Side-chain choices for a nanobody against an ABM domain

The site on this ABM domain-containing protein from Alphaproteobacteria posed a mixed chemical problem. A largely polar helix led into a strand rich in serine and threonine, with acidic loop residues nearby. A binder had to satisfy polar groups, backbone included, while finding enough nonpolar surface to pack against.

Target: MSRKPVVRMAELEIDPDTLETYRALLTEEIEASLALEDGVLSLSAVSIRDNPNRIRILEVYADQEAYEAHLRTPHFLKYKNQTAHMVTSLTLIEVDPIAMRAKP

Starting nanobody: QLQLVESGGGLVQAGGSLRLSCTASGRADSMGWFRQGPGKEREFVALINWEDGSTYYADSVKGRFTISRDNAKNTLYLQMNSLKSEDTAVYYCAAWAYDEAAGRLLWYWGKGTRVTVSS

Predicted complex (target, then binder):
């Protein structure tokens, strides 16, 4: 019937010695996800000003099935496995949208 | 708390081989090996995803070291071949797992096992 979006906030801490490599791999994963998966609606990644090893990612998927399919893609698995040793802490938070808008 | 127990360290001649083991008390998403040489920062050595068995290696050990697992024994291995003096370090078993008290994924660390490569 209707799709219920899955929205998640990821909070990561990254080992400073690997930060440049981590950012490149994250960027590659995000671009592949949006290019190849219709069910990935938005992936927005930022770093905290003055604390660049602290990363925040807002993730929006079309529904639960889209989210689960994303986790099995080759591009996500590459990112997850190659960055695993670079991430020192990860918190995943399910969130409910209040308003999410973007201009074209 | 996830507990990790390493074994297999020791003294070995350059060019020789050694096998490290690590037994985990519980489930982890991934497990791996890090090492810290004298006066150096801890560095990544190898990682294995526990479910699908995919592996990743630091460039300095590719082709010489092999990481593997035994799911039934919940045990991680590192086969180290063609050892060099620069491989001398304390080797730490590490596990990436959810920590209930912290509410996040974190690394758990073993106490380490010393490997000394002599010429």
């Amino acid at each position: 019937m209707s799709r219920k979006p899955v929205v998640r906030m990821a909070e990561l801490e990254i080992d400073p010695d690997t930060l440049e490599t981590y950012r490149a791999l994250l960027t590659e994963e995000i671009e592949a996800s949006l290019a190849l998966e219709d069910g990935v609606l938005s992936l927005s990644a930022v770093s905290i000003r003055d604390n660049p090893n602290r990363i925040r990612i807002l993730e929006v998927y079309a529904d639960q099935e889209a989210y689960e399919a994303h986790l099995r893609t080759p591009h996500f698995l590459k990112y997850k496995n190659q960055t695993a040793h670079m991430v020192t802490s990860l918190t995943l938070i399910e969130v409910d949208p209040i308003a999410m808008r973007a201009k074209p | 708390q996830l507990q990790l127990v390493e074994s297999g360290g020791g003294l070995v001649q350059a060019g020789g081989s050694l096998r490290l083991s690590c037994t985990a008390s519980g489930r982890a998403d991934s497990m791996g090996w890090f090492r810290q040489g004298p006066g150096k920062e801890r560095e990544f050595v190898a990682l294995i995803n526990w479910e699908d068995g995919s592996t990743y290696y630091a460039d300095s050990v590719k082709g010489r070291f092999t990481i593997s697992r035994d799911n039934a024994k919940n045990t991680l291995y590192l086969q180290m071949n063609s050892l060099k003096s620069e491989d001398t370090a304390v080797y730490y078993c590490a596990a990436w797992a959810y920590d209930e008290a912290a509410g996040r994924l974190l690394w758990y660390w073993g106490k380490g096992t010393r490997v000394t490569v002599s010429s």

All structures and binding outcomes here were computed predictions, not measurements. Numbering is sequential along each chain and follows no antibody scheme.

At the start, binder F34 and F44 rested on target H85, while binder S54 hydrogen-bonded to target N81 and binder Y56 lay against target N81 and Q82. The nanobody's CDR3 loop met target V87 through T91. Each variant was compared with the baseline, meaning the best design up to that point.

With N49S/W96L, the complex was predicted to be far less stable. Binder N49 had grazed target N81, while W96 in CDR3 had covered target V87, T88, S89 and L90. No reliable pose emerged. Losing the broad ring was a plausible cause, but the two edits could not be separated.

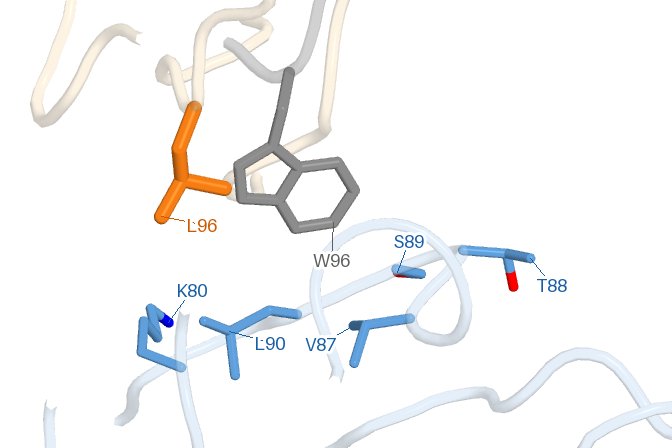
W96L near target V87 to L90, with the old side chain gray, the new one orange and target residues blue. The close-ups each come from a single predicted structure, whose polar contacts are dashed; the text counts only contacts that most of the models share.

The binding outlook for R104Y/L105R was computed to be strongly negative. Binder R104 had hydrogen-bonded to target S89 and leaned on T91, while binder L105 had met target L90 through both packing and a backbone hydrogen bond. The variant could not be placed confidently, and either edit might have been responsible.

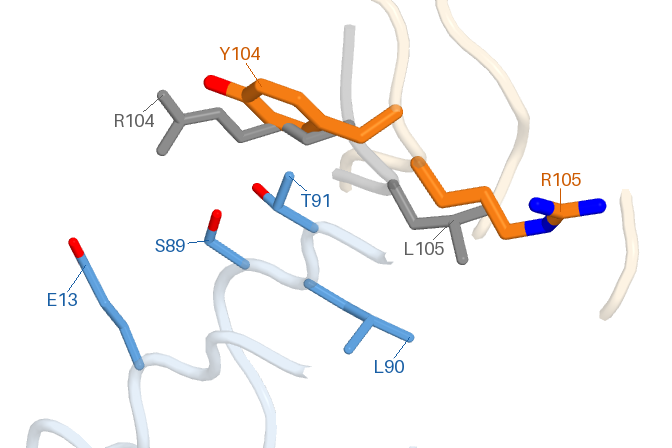
R104Y/L105R overlaid on the baseline pose, near target S89, L90 and T91.

Honestly, W107Y looked like a big step backward in the predictions. Binder W107 had hydrogen-bonded to the backbone of target V87. Tyrosine holds its donor in a different place on a smaller ring and perhaps fitted poorly, though there was no dependable pose to check.

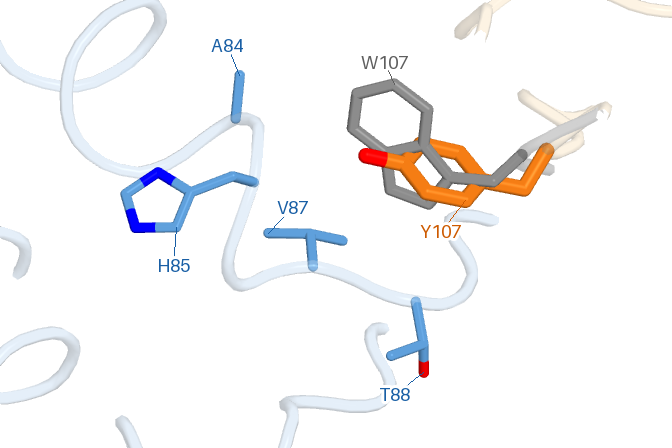
W107Y overlaid on the baseline pose, near target A84, H85 and V87.

What R104T/L106S did was lower predicted affinity sharply, leaving the pose unresolved. Both original residues had touched target S89, the arginine by hydrogen bonding and the leucine by packing. The shorter replacements may have lacked the reach to cover the strand.

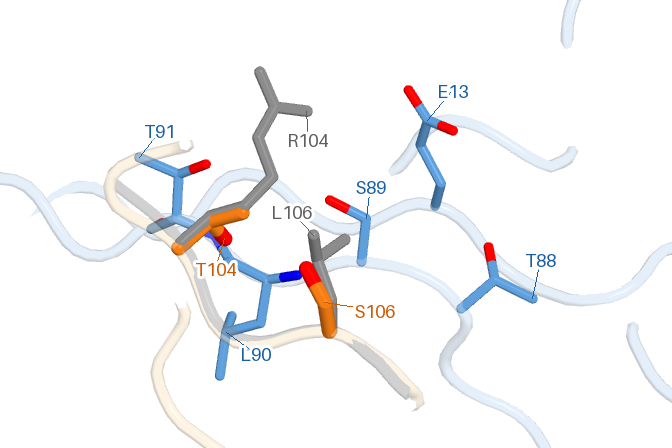
R104T/L106S overlaid on the baseline pose, near target S89 and T91.

Introduced alone, R104N gave a badly compromised predicted affinity and no trustworthy pose. Asparagine can still hydrogen-bond, but it was probably too short to replace arginine against target S89 and T91.

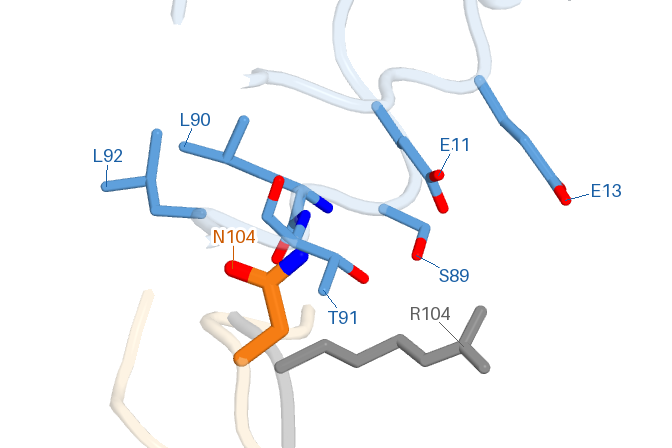
R104N overlaid on the baseline pose, near target E13, S89 and T91.

Once the binder acquired W96M, the modelled complex was much less stable and its geometry uncertain. Methionine kept the position hydrophobic, so the packing along target V87 to L90 seemed to need tryptophan's large, rigid ring.

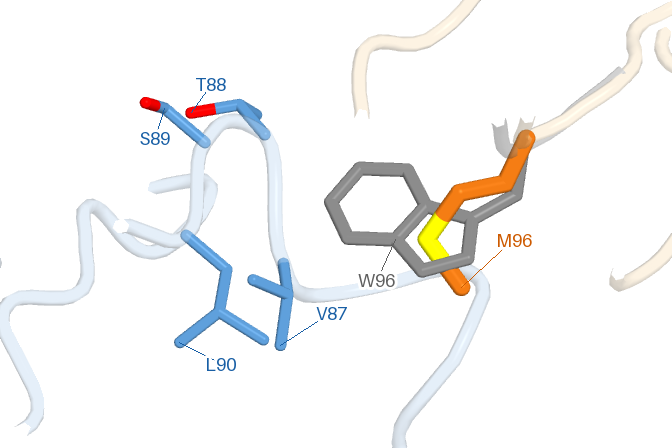
W96M overlaid on the baseline pose, near target V87 to L90.

For L47W, the predicted binding outlook was very poor. Binder L47, in the framework just before CDR2, had only brushed target N81 and A84. Tryptophan may have crowded that helix or the nanobody itself, but no convincing pose was available to show which.

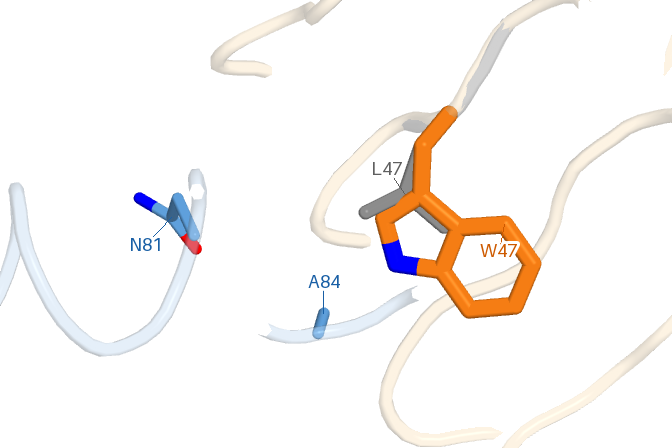
L47W overlaid on the baseline pose, near target N81 and A84.

R104L looked like a major setback for predicted binding and yielded no reliable pose. Leucine offered packing surface, but it was shorter than arginine and could not make the side-chain hydrogen bond to target S89. That suggested a need for both length and polarity.

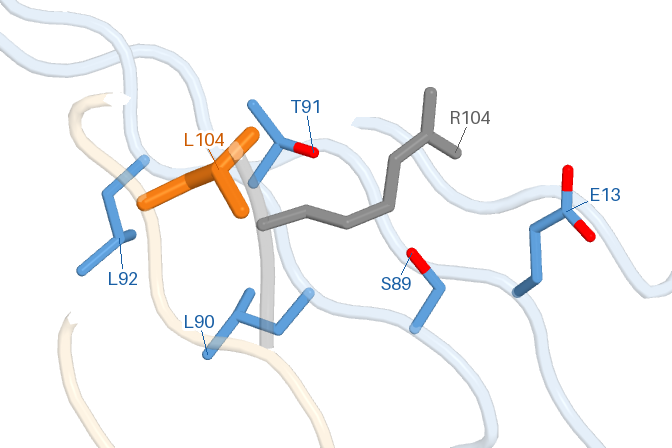
R104L near target E13, S89 and T91.

L105N lowered the computed affinity, and the binder's placement became uncertain. Asparagine could in principle have kept the backbone hydrogen bond to target L90, so the likelier loss was leucine's nonpolar packing on that same residue.

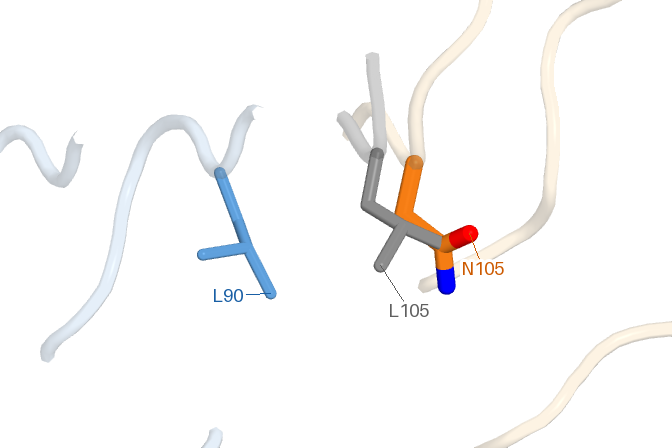
L105N overlaid on the baseline pose, beside target L90.

With L47I in the binder, predicted affinity improved. Isoleucine brushed target N81 and A84 as lightly as leucine had, so the local contacts did not explain the gain. Elsewhere, binder D29 formed a salt bridge with target K80, possibly through a small shift in seating. L47I was carried into the baseline.

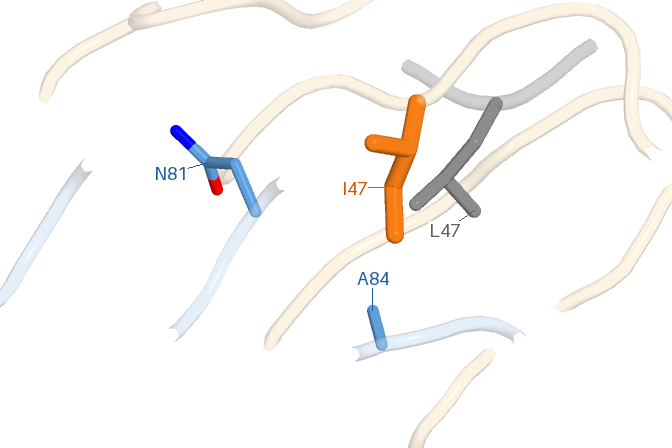
L47I near target N81 and A84.

When W96M was added to this new baseline, the complex was again predicted to be far less stable, with no credible pose. Tryptophan had still spanned target V87 to L90, and isoleucine at binder position 47 evidently did not make up for its removal.

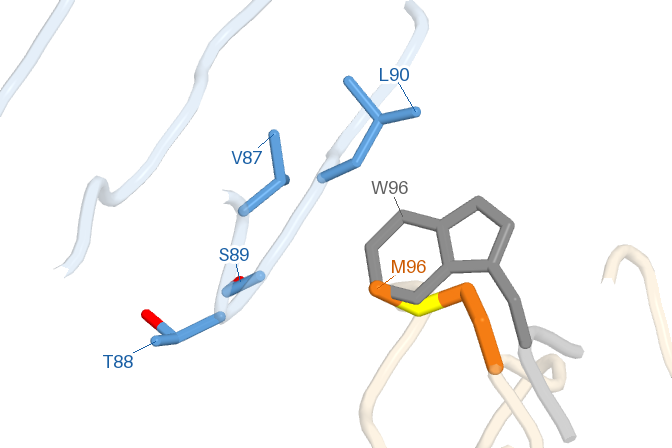
W96M near target V87, T88, S89 and L90.

The modelled outlook for G103N/R104Q was positive. Binder position 103 made only glancing contact with target T91 before and after. In this baseline, binder R104 had simply packed on target S89 and T91, whereas its glutamine replacement both packed on T91 and hydrogen-bonded to it. Glutamine's extra methylene may have supplied reach that asparagine lacked at 104, although replacing the glycine could also have steadied the loop. Both edits joined L47I in the baseline.

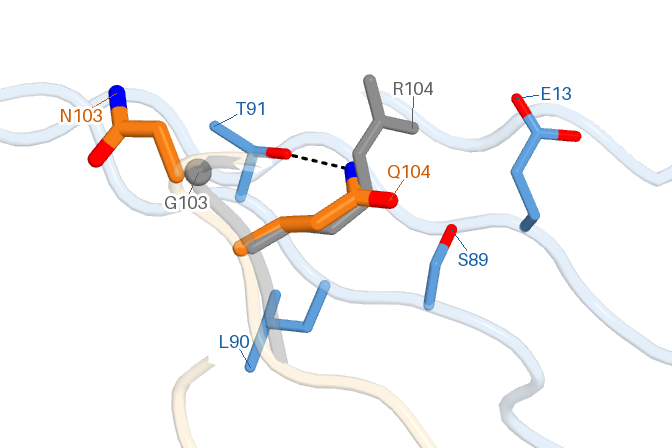
G103N/R104Q near target S89, L90 and T91.

Frankly, S30A looked like a large step backward in predicted binding. Binder S30, in CDR1, had scarcely touched target K80, and the variant had no dependable pose. So faint a contact did not account for the result.

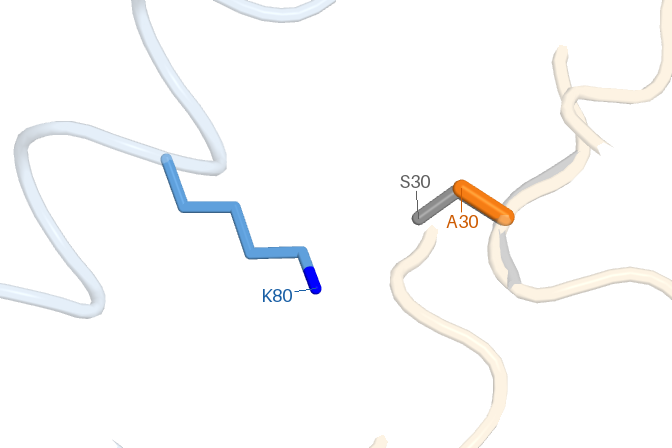
S30A overlaid on the baseline pose, beside target K80.

The effect of D29Y was a steep drop in expected affinity. It replaced the carboxylate that had paired with target K80 with a bulky neutral ring. Lost charge or added bulk could have been the cause, and the pose was too uncertain to tell.

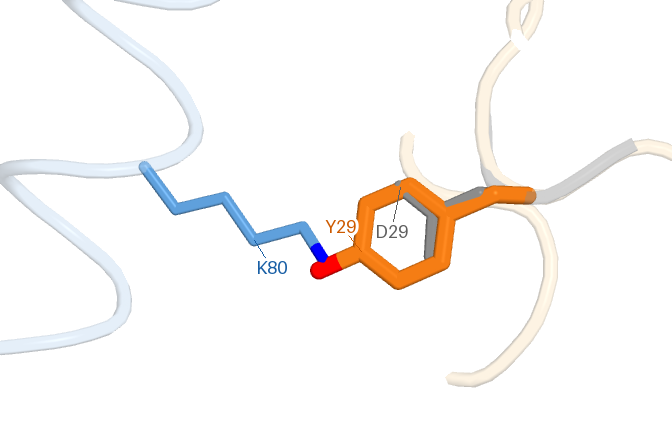
D29Y overlaid on the baseline pose, beside target K80.

Introduced together, N49Q/W96M compromised predicted affinity, and the binder adopted a different pose. Binder N49 had only skimmed target K80 and N81, whereas glutamine packed on target L77 and hydrogen-bonded to N81. Binder M96 lay on target K80, away from the V87 to L90 stretch that tryptophan had covered. The new helix contacts apparently did not repay that loss.

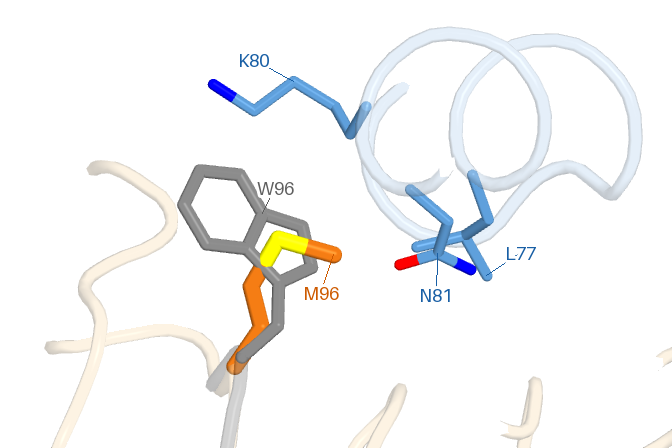
W96M with the old binder overlaid on the new pose, near target L77, K80 and N81.

With D29S/S30R, the complex was expected to be less stable. Binder S29 made no lasting contact, so the salt bridge to target K80 disappeared, and binder R30 packed on target K80 and A84. Binder I47 gained packing on target A84 and H85, but binder S54 lost its hydrogen bond to target N81. Trading an opposite charge for a like charge beside the lysine may have outweighed the added packing.

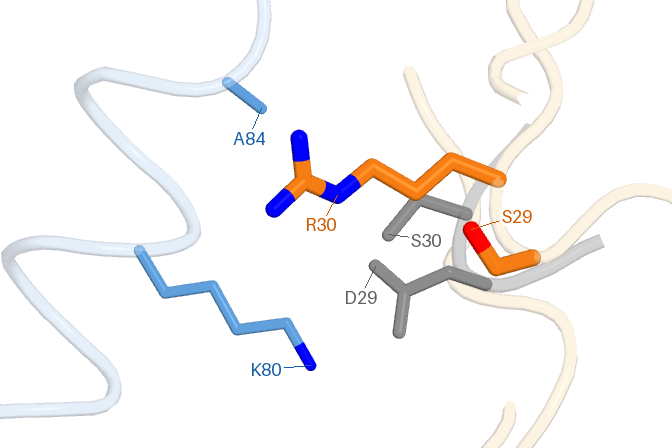
D29S/S30R near target K80 and A84.

For W107R, the computed binding outlook was favorable. Tryptophan had rested on target A84 and hydrogen-bonded to the V87 backbone. Arginine instead formed a salt bridge with target D15, packed on target T88 and shared a backbone-to-backbone hydrogen bond with it. Elsewhere, binder I47 settled on target A84 and H85, and binder T55 gained a backbone hydrogen bond to target N81. In exchange, binder D29 lost its salt bridge to target K80, binder S54 its bond to target N81, and binder W96 its packing on target V87. Reaching the acidic loop while pairing with the strand plausibly outweighed those losses, and the edit was kept.

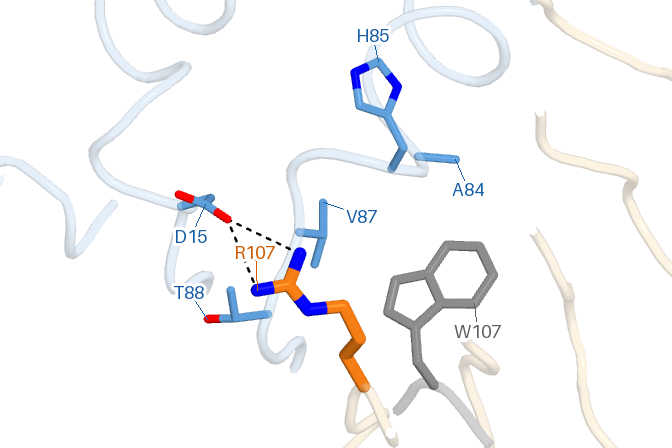
W107R near target D15, A84, V87 and T88.

The best design overall was L47I/G103N/R104Q/W107R, which was predicted to bind far better than the start and had a confidently modelled interface.

Final nanobody: QLQLVESGGGLVQAGGSLRLSCTASGRADSMGWFRQGPGKEREFVAIINWEDGSTYYADSVKGRFTISRDNAKNTLYLQMNSLKSEDTAVYYCAAWAYDEAANQLLRYWGKGTRVTVSS

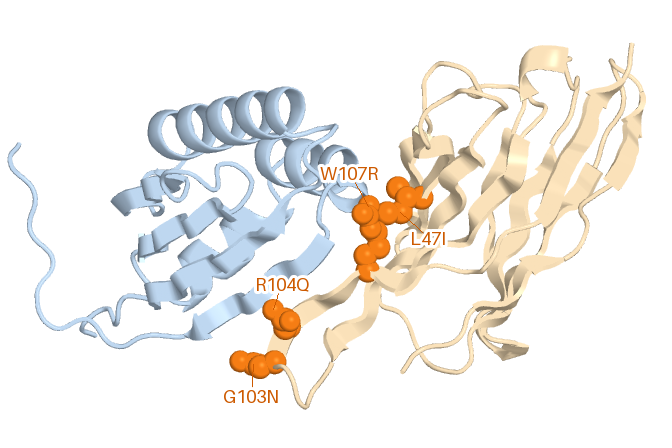
The final complex, with the target pale blue, the binder pale orange and side chains that differ from the start as orange spheres.

Taken together, the predictions favored a CDR3 that followed the target strand and hydrogen-bonded to its backbone. They preferred tryptophan at binder position 96, which ended up packing on target H85 and bonding to the V87 backbone, and leucine at binder 105 against target L90. Binder L106 covered target S89 but was never changed alone. Binder 104 did best with a fairly long polar side chain, namely glutamine facing target T91, tested only alongside G103N. Binder 107 did best with arginine reaching target D15.

Against the helix, the predictions favored nonpolar and aromatic cover for target H85, supplied by binder F44, I47 and Y56. On the binder side, they argued against a bulky ring at 47, smaller aliphatic residues at 96, short or nonpolar residues at 104, asparagine at 105 and tyrosine at 107. They also favored leaving binder D29 and S30 alone, even though the final interface did without the salt bridge to target K80.